A tryptophan on a helix of SdhE, the FAD assembly factor from Pseudomonadota, is the landmark of this site, with arginines and a leucine along the same helix. The binder is a nanobody (VHH). All structures and binding effects here are computed, not measured.

Target sequence: MSESRPAVDDAEGAGGNFPDDAGNLQSARIAWRCRRGLLELDLWLGGFWAAQRATLRSRETAAFVRLLALSDMEILDRLHGRSAPDDADVDALIQRLKNFREAK

Starting nanobody: EVQLLESGGGEVQPGGSLRLSCAASGFTVSNNFMSWYRQAPGKQREWVSTISPGGSTFYAESVKGRFTISRDNAKNTLYLQMSSLRAEDTAVYYCAKDDPNSDDLDVEAIAYWGQGTLVTVKP

Numbering runs sequentially along each chain, without an antibody scheme. At the start, the binder's Phe33 in CDR1 lies across target Leu25, Ala28, Arg29 and Trp32. Framework Trp47 and CDR2 residues Thr50 and Phe58 gather around target Leu25, while CDR3's Asp98 forms a salt bridge with target Arg29. Each design is compared with the baseline, meaning the best design so far.

## Design 1: V107D

V107D leaves the ranking about where it was, so the baseline stands. Neither valine nor aspartate at this CDR3 position keeps a consistent contact with the target, which may be why the charge is tolerated. The pose moves and binder Phe58 picks up target Ala22, with no evident benefit.

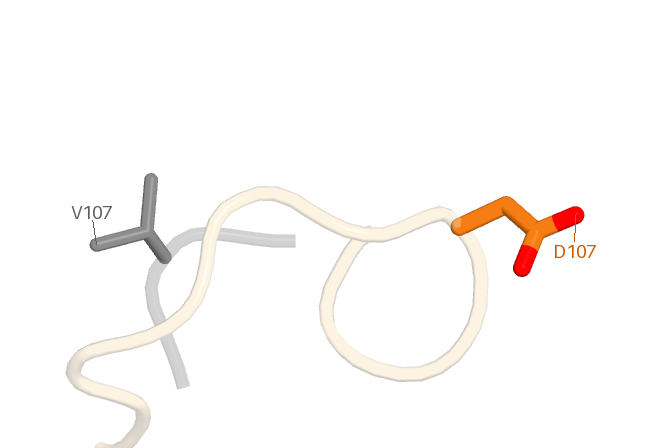
V107D, with the old binder overlaid on the new pose, the old side chain gray and the new one orange; target residues, blue in other close-ups, are too distant to appear. Dashes in these pictures mark polar contacts in a single prediction; the text counts only contacts that most of the models share.

## Design 2: F33N

F33N ranks far lower and is dropped. Phenylalanine spans the target helix from Leu25 to Trp32, whereas the asparagine variant cannot be placed reliably. A small polar amide is probably a poor replacement for a broad ring against this surface.

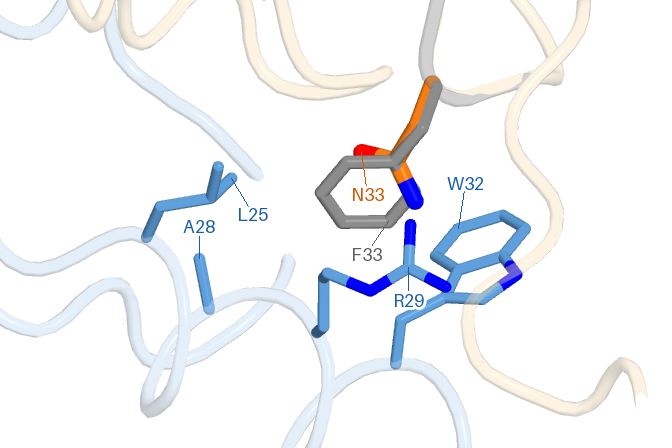
F33N overlaid on the earlier pose, beside target Leu25, Ala28, Arg29 and Trp32.

## Design 3: F33V

F33V is also predicted to bind much worse, and the binder keeps Phe33. Again no convincing pose emerges. Valine is hydrophobic but short and branched, which suggests that covering target Leu25 through Trp32 takes reach and shape as well as a nonpolar side chain.

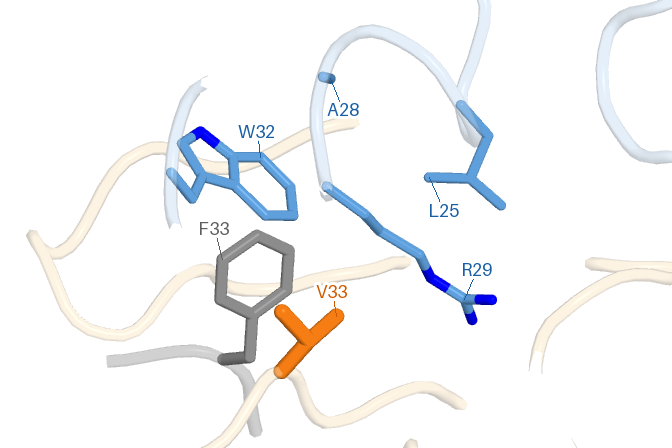
F33V with target Leu25, Ala28, Arg29 and Trp32.

## Design 4: D103L

D103L is expected to help and becomes the baseline. The CDR3 aspartate has no lasting partner on the target. In a shifted pose, leucine rests against target Val65 and makes a backbone hydrogen bond to target Gln26. The likely advantage is a side chain that can bury itself near Val65 without the cost of stripping water from a charge.

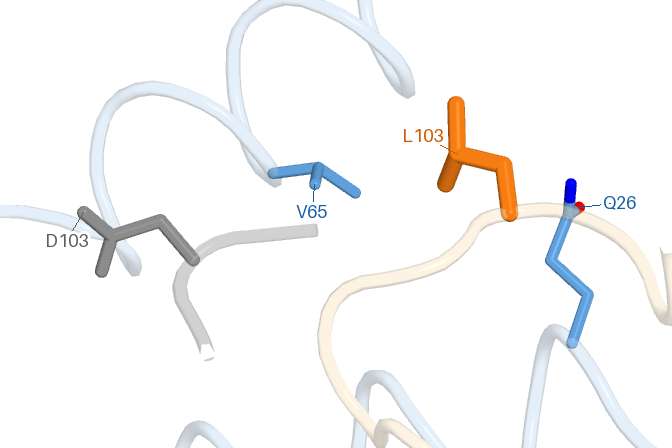
D103L near target Gln26 and Val65, with the old binder overlaid on the new pose.

## Design 5: F58D

With F58D, the design ranks far below the baseline and is set aside. In the baseline, this CDR2 ring covers target Asp21, Asn24, Leu25 and Ala28, but aspartate yields no dependable pose. It removes most of the packing surface and may also be repelled by target Asp21.

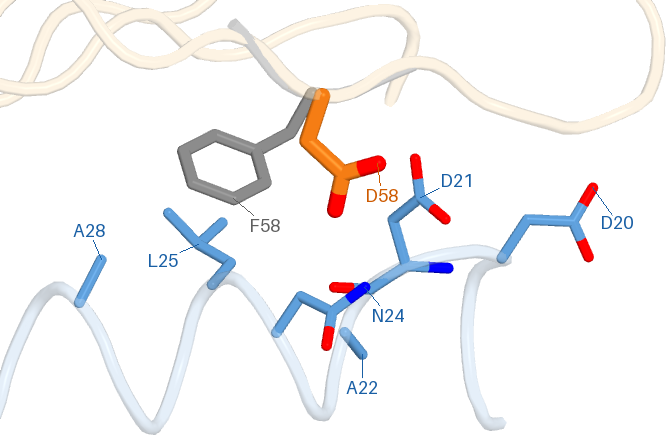
F58D overlaid on the earlier pose, near target Asp20, Asp21, Asn24, Leu25 and Ala28.

## Design 6: P53T/S102N

P53T/S102N is predicted to bind worse, so neither substitution is kept. Pro53 in CDR2 sits against target Trp32, and Ser102 in CDR3 has a backbone hydrogen bond to target Arg29. The variant's placement is uncertain. Proline often stacks well on tryptophan, so losing it is a plausible cause, but the effects of the two substitutions cannot be separated.

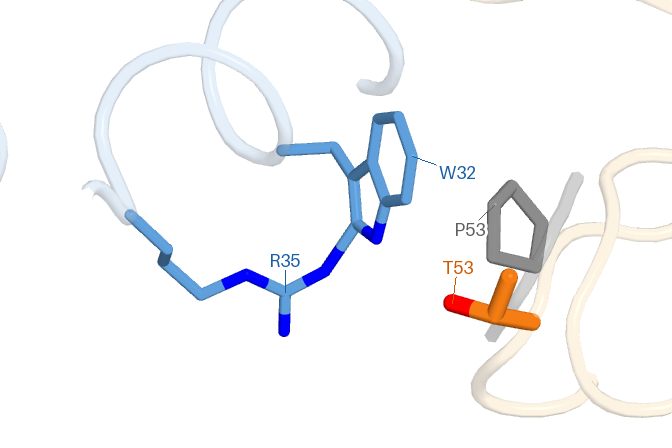
P53T beside target Trp32 and Arg35.

## Design 7: F58Y

F58Y ranks higher and is carried forward. As the pose adjusts, tyrosine keeps the contacts with target Asp21, Asn24 and Leu25 and gives up Ala28. Its hydroxyl may suit this partly polar patch, although no new hydrogen bond appears and the contacts alone do not explain the gain.

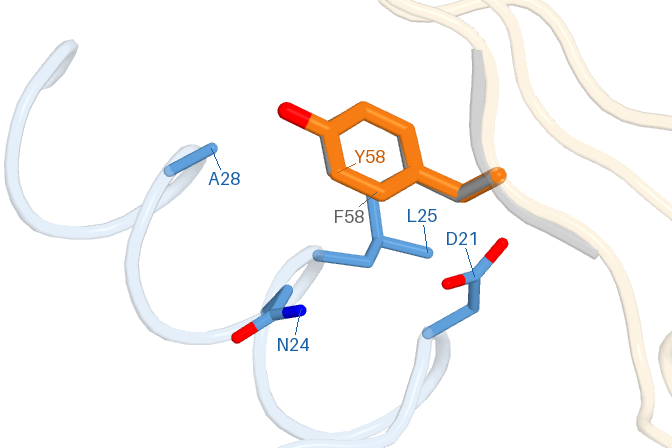
F58Y with target Asp21, Asn24, Leu25 and Ala28, the old binder overlaid on the new pose.

## Design 8: Y58I

Y58I is expected to hurt badly, and tyrosine stays. Without the ring lying over target Asp21, Asn24 and Leu25, the binder has no well-defined position. Branched isoleucine probably cannot reproduce that flat contact, despite being hydrophobic.

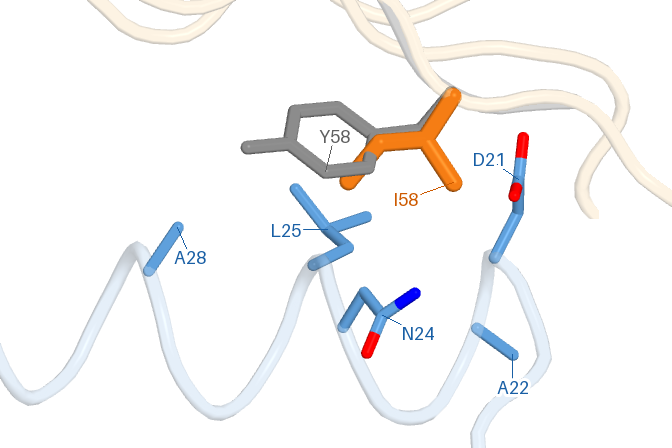
Y58I overlaid on the earlier pose, near target Asp21, Asn24, Leu25 and Ala28.

## Design 9: P53G/Y58A

P53G/Y58A ranks much lower, leaving the baseline unchanged. The pair strips away CDR2 side chains that meet target Trp32 at one end of the site and Asp21, Asn24 and Leu25 at the other, and no trustworthy pose remains. Glycine may also loosen the loop. Either substitution, or both, could be responsible.

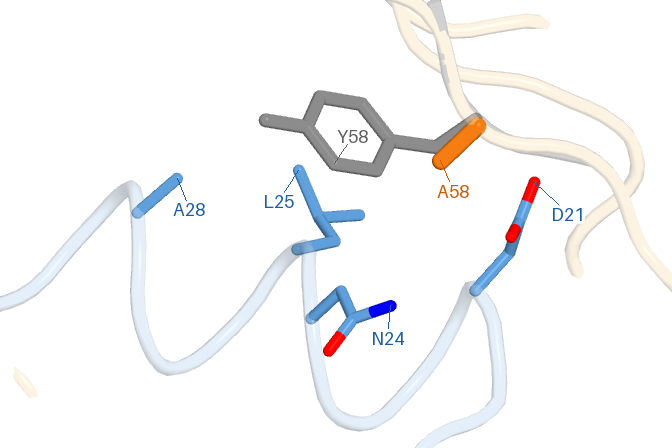
Y58A overlaid on the earlier pose, beside target Asp21, Asn24, Leu25 and Ala28.

## Design 10: D99Q/L103F

D99Q/L103F is predicted to bind about as well as the baseline and is not adopted. In CDR3, Asp99 only grazes target Arg29, while Gln99 makes a backbone hydrogen bond to target Arg33, as binder Ser102 now does too. The baseline's Leu103 touches target Arg29, Ile30, Arg33 and Val65, and phenylalanine trades Arg29 for Leu68. This patch seems to have room for a larger hydrophobe, though the substitutions could be offsetting each other.

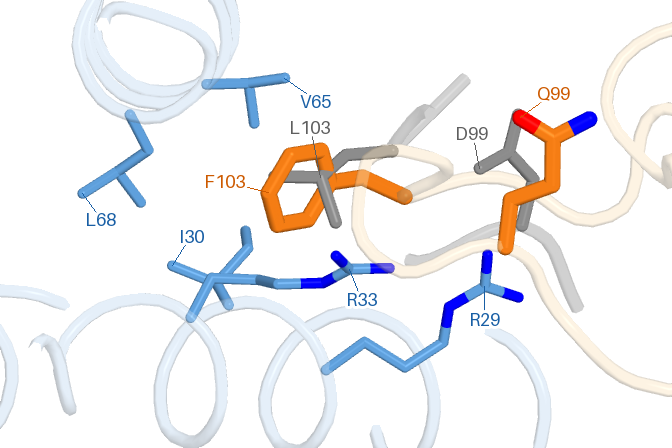
D99Q/L103F with target Arg29, Ile30, Arg33, Val65 and Leu68.

## Design 11: T50L

T50L ranks far lower and is discarded. The binder's Thr50 touches target Leu25, and with leucine the complex cannot be modelled with confidence. Binder Trp47 and Tyr58 close in on the same target residue, so a longer side chain may simply not fit.

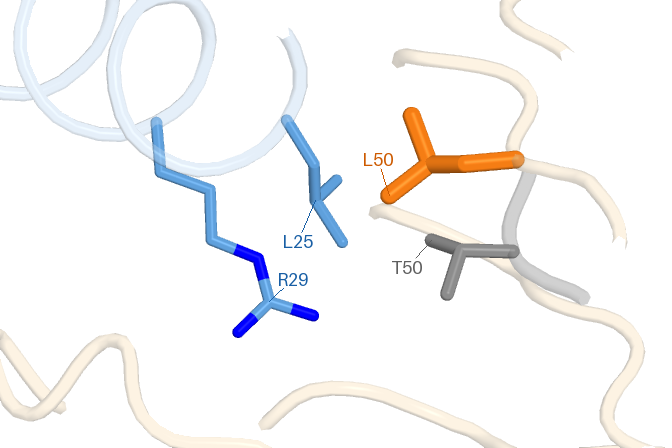
T50L near target Leu25 and Arg29.

## Design 12: Y58E/L105E

Predicted binding is much worse with Y58E/L105E, so the baseline holds. Binder Tyr58 covers target Asp21, Asn24 and Leu25, whereas Leu105 in CDR3 has no stable contact. The variant lacks a reliable pose. Swapping the ring for an acid echoes F58D and could be enough to explain this, but L105E may contribute.

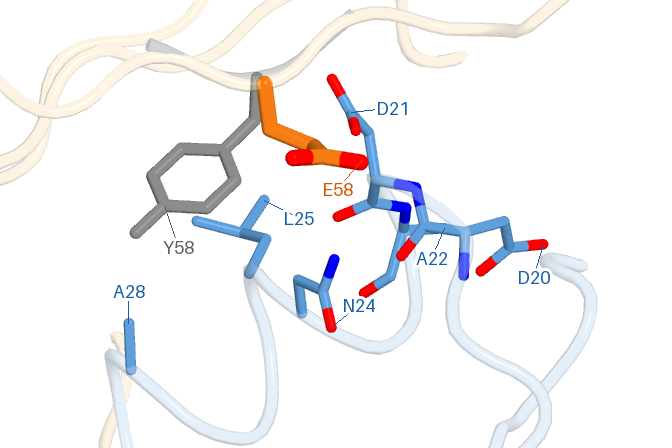
Y58E overlaid on the earlier pose, near target Asp20, Asp21, Asn24 and Leu25.

## Design 13: D104S/L105W

D104S/L105W is predicted to bind better, and both substitutions join the baseline. Where the binder's Asp104 only brushes target Arg29, serine makes a backbone hydrogen bond to it. Tryptophan replaces an unengaged leucine and reaches target Met1, Arg5 and Gln26. Its large ring plausibly links the target's N-terminal loop to the helix, though this design does not show how the credit divides.

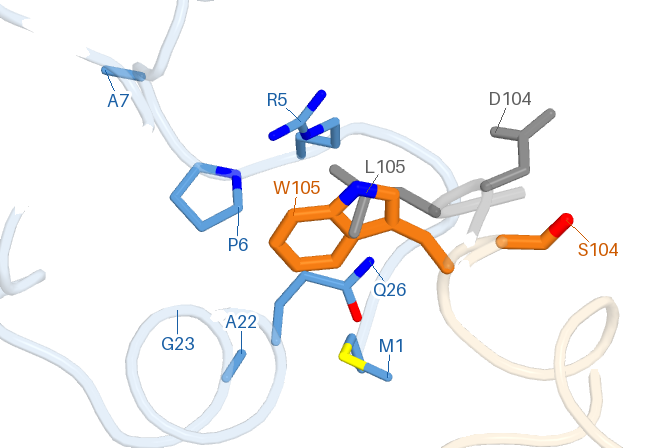
D104S/L105W with target Met1, Arg5, Pro6, Gly23 and Gln26.

## Design 14: W105V

W105V is expected to hurt, so tryptophan is retained. The pose changes, and the packing against target Met1, Arg5 and Gln26 gives way to glancing contact with Leu25 and Arg29. Because binder Ser104 is still present, this supports a contribution from the tryptophan itself, probably through its reach and surface area.

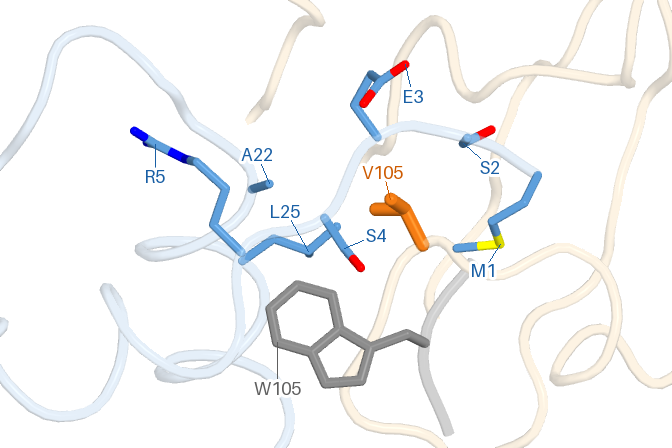
W105V near target Met1, Arg5, Ala22 and Leu25.

## Design 15: F33M

F33M ranks far below the baseline and is not kept. Methionine still meets target Ala28, Arg29 and Trp32 but misses Leu25, and the binder settles differently. Its Tyr58 gains target Ala28, while its Asp98 and Asp99 gain a salt bridge and a backbone hydrogen bond, respectively, to target Arg33.

In exchange, binder Leu103 loses target Val65, Ser104 loses its bond to target Arg29, and Trp105 loses target Gln26. Taken with F33N and F33V, this suggests that the rigid ring helps set the orientation of the whole binder.

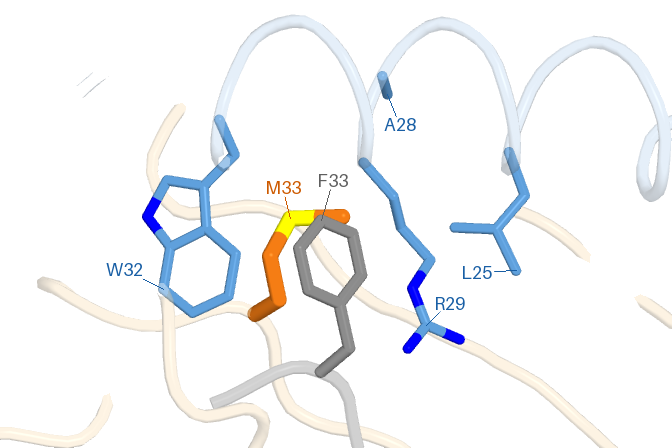
F33M against target Leu25, Ala28, Arg29 and Trp32.

## Design 16: Y59R

Y59R ranks higher and becomes the baseline. This CDR2 position keeps its backbone hydrogen bond to target Asp21, and arginine adds a salt bridge to the same residue. Binder Lys64 loses its own salt bridge with that aspartate, so the gain may reflect a better-placed positive charge.

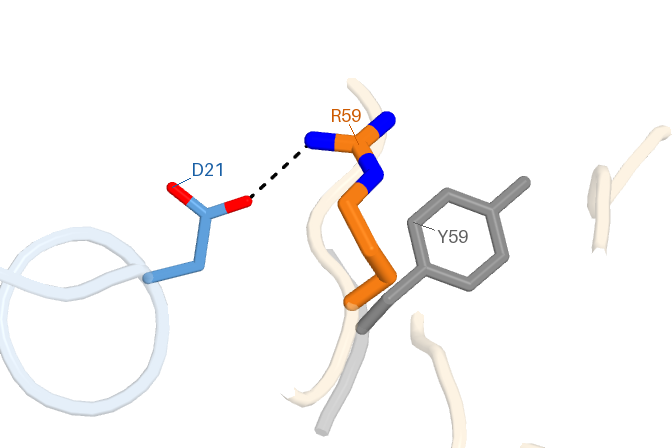
Y59R beside target Asp21.

## The best design and what the target wants

The best design is Design 16, which carries F58Y/Y59R/D103L/D104S/L105W. It ranks far higher than the start, and its interface is predicted with moderate confidence.

Final nanobody: EVQLLESGGGEVQPGGSLRLSCAASGFTVSNNFMSWYRQAPGKQREWVSTISPGGSTYRAESVKGRFTISRDNAKNTLYLQMSSLRAEDTAVYYCAKDDPNSLSWDVEAIAYWGQGTLVTVKP

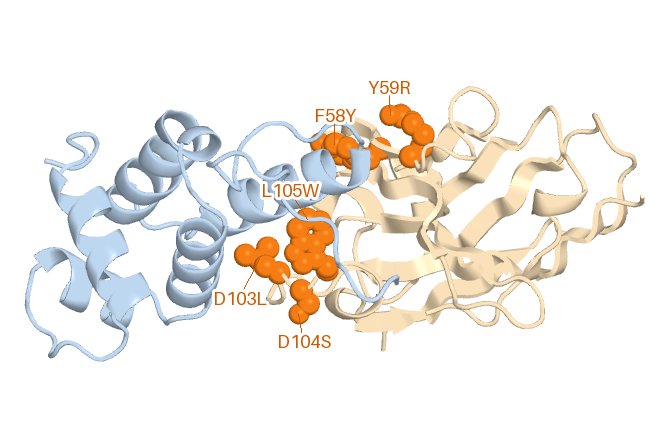
The final complex, with the target pale blue, the binder pale orange and side chains that differ from the start as orange spheres.

The predictions favor aromatic rings along the target helix. Binder Phe33 spans target Leu25 to Trp32, and a ring at binder position 58, preferably tyrosine, covers target Asp21, Asn24 and Leu25. Compact Thr50 and framework Trp47 complete the binder's packing around that leucine. Binder Pro53 looks worth keeping against target Trp32, although it is only ever changed as part of a pair.

In CDR3, the predictions favor a hydrophobe at 103 facing target Ile30 and Val65, and tryptophan at 105, which in the final model lies against target Arg5, Pro6, Gly23 and Gln26. The polar contacts pair binder Arg59 with target Asp21, and binder Asp98, Ser102 and Ser104 with target Arg29, the serines through backbone hydrogen bonds.

The predictions argue against non-aromatic residues at binder positions 33 and 58, even hydrophobic ones, and against enlarging position 50 to leucine.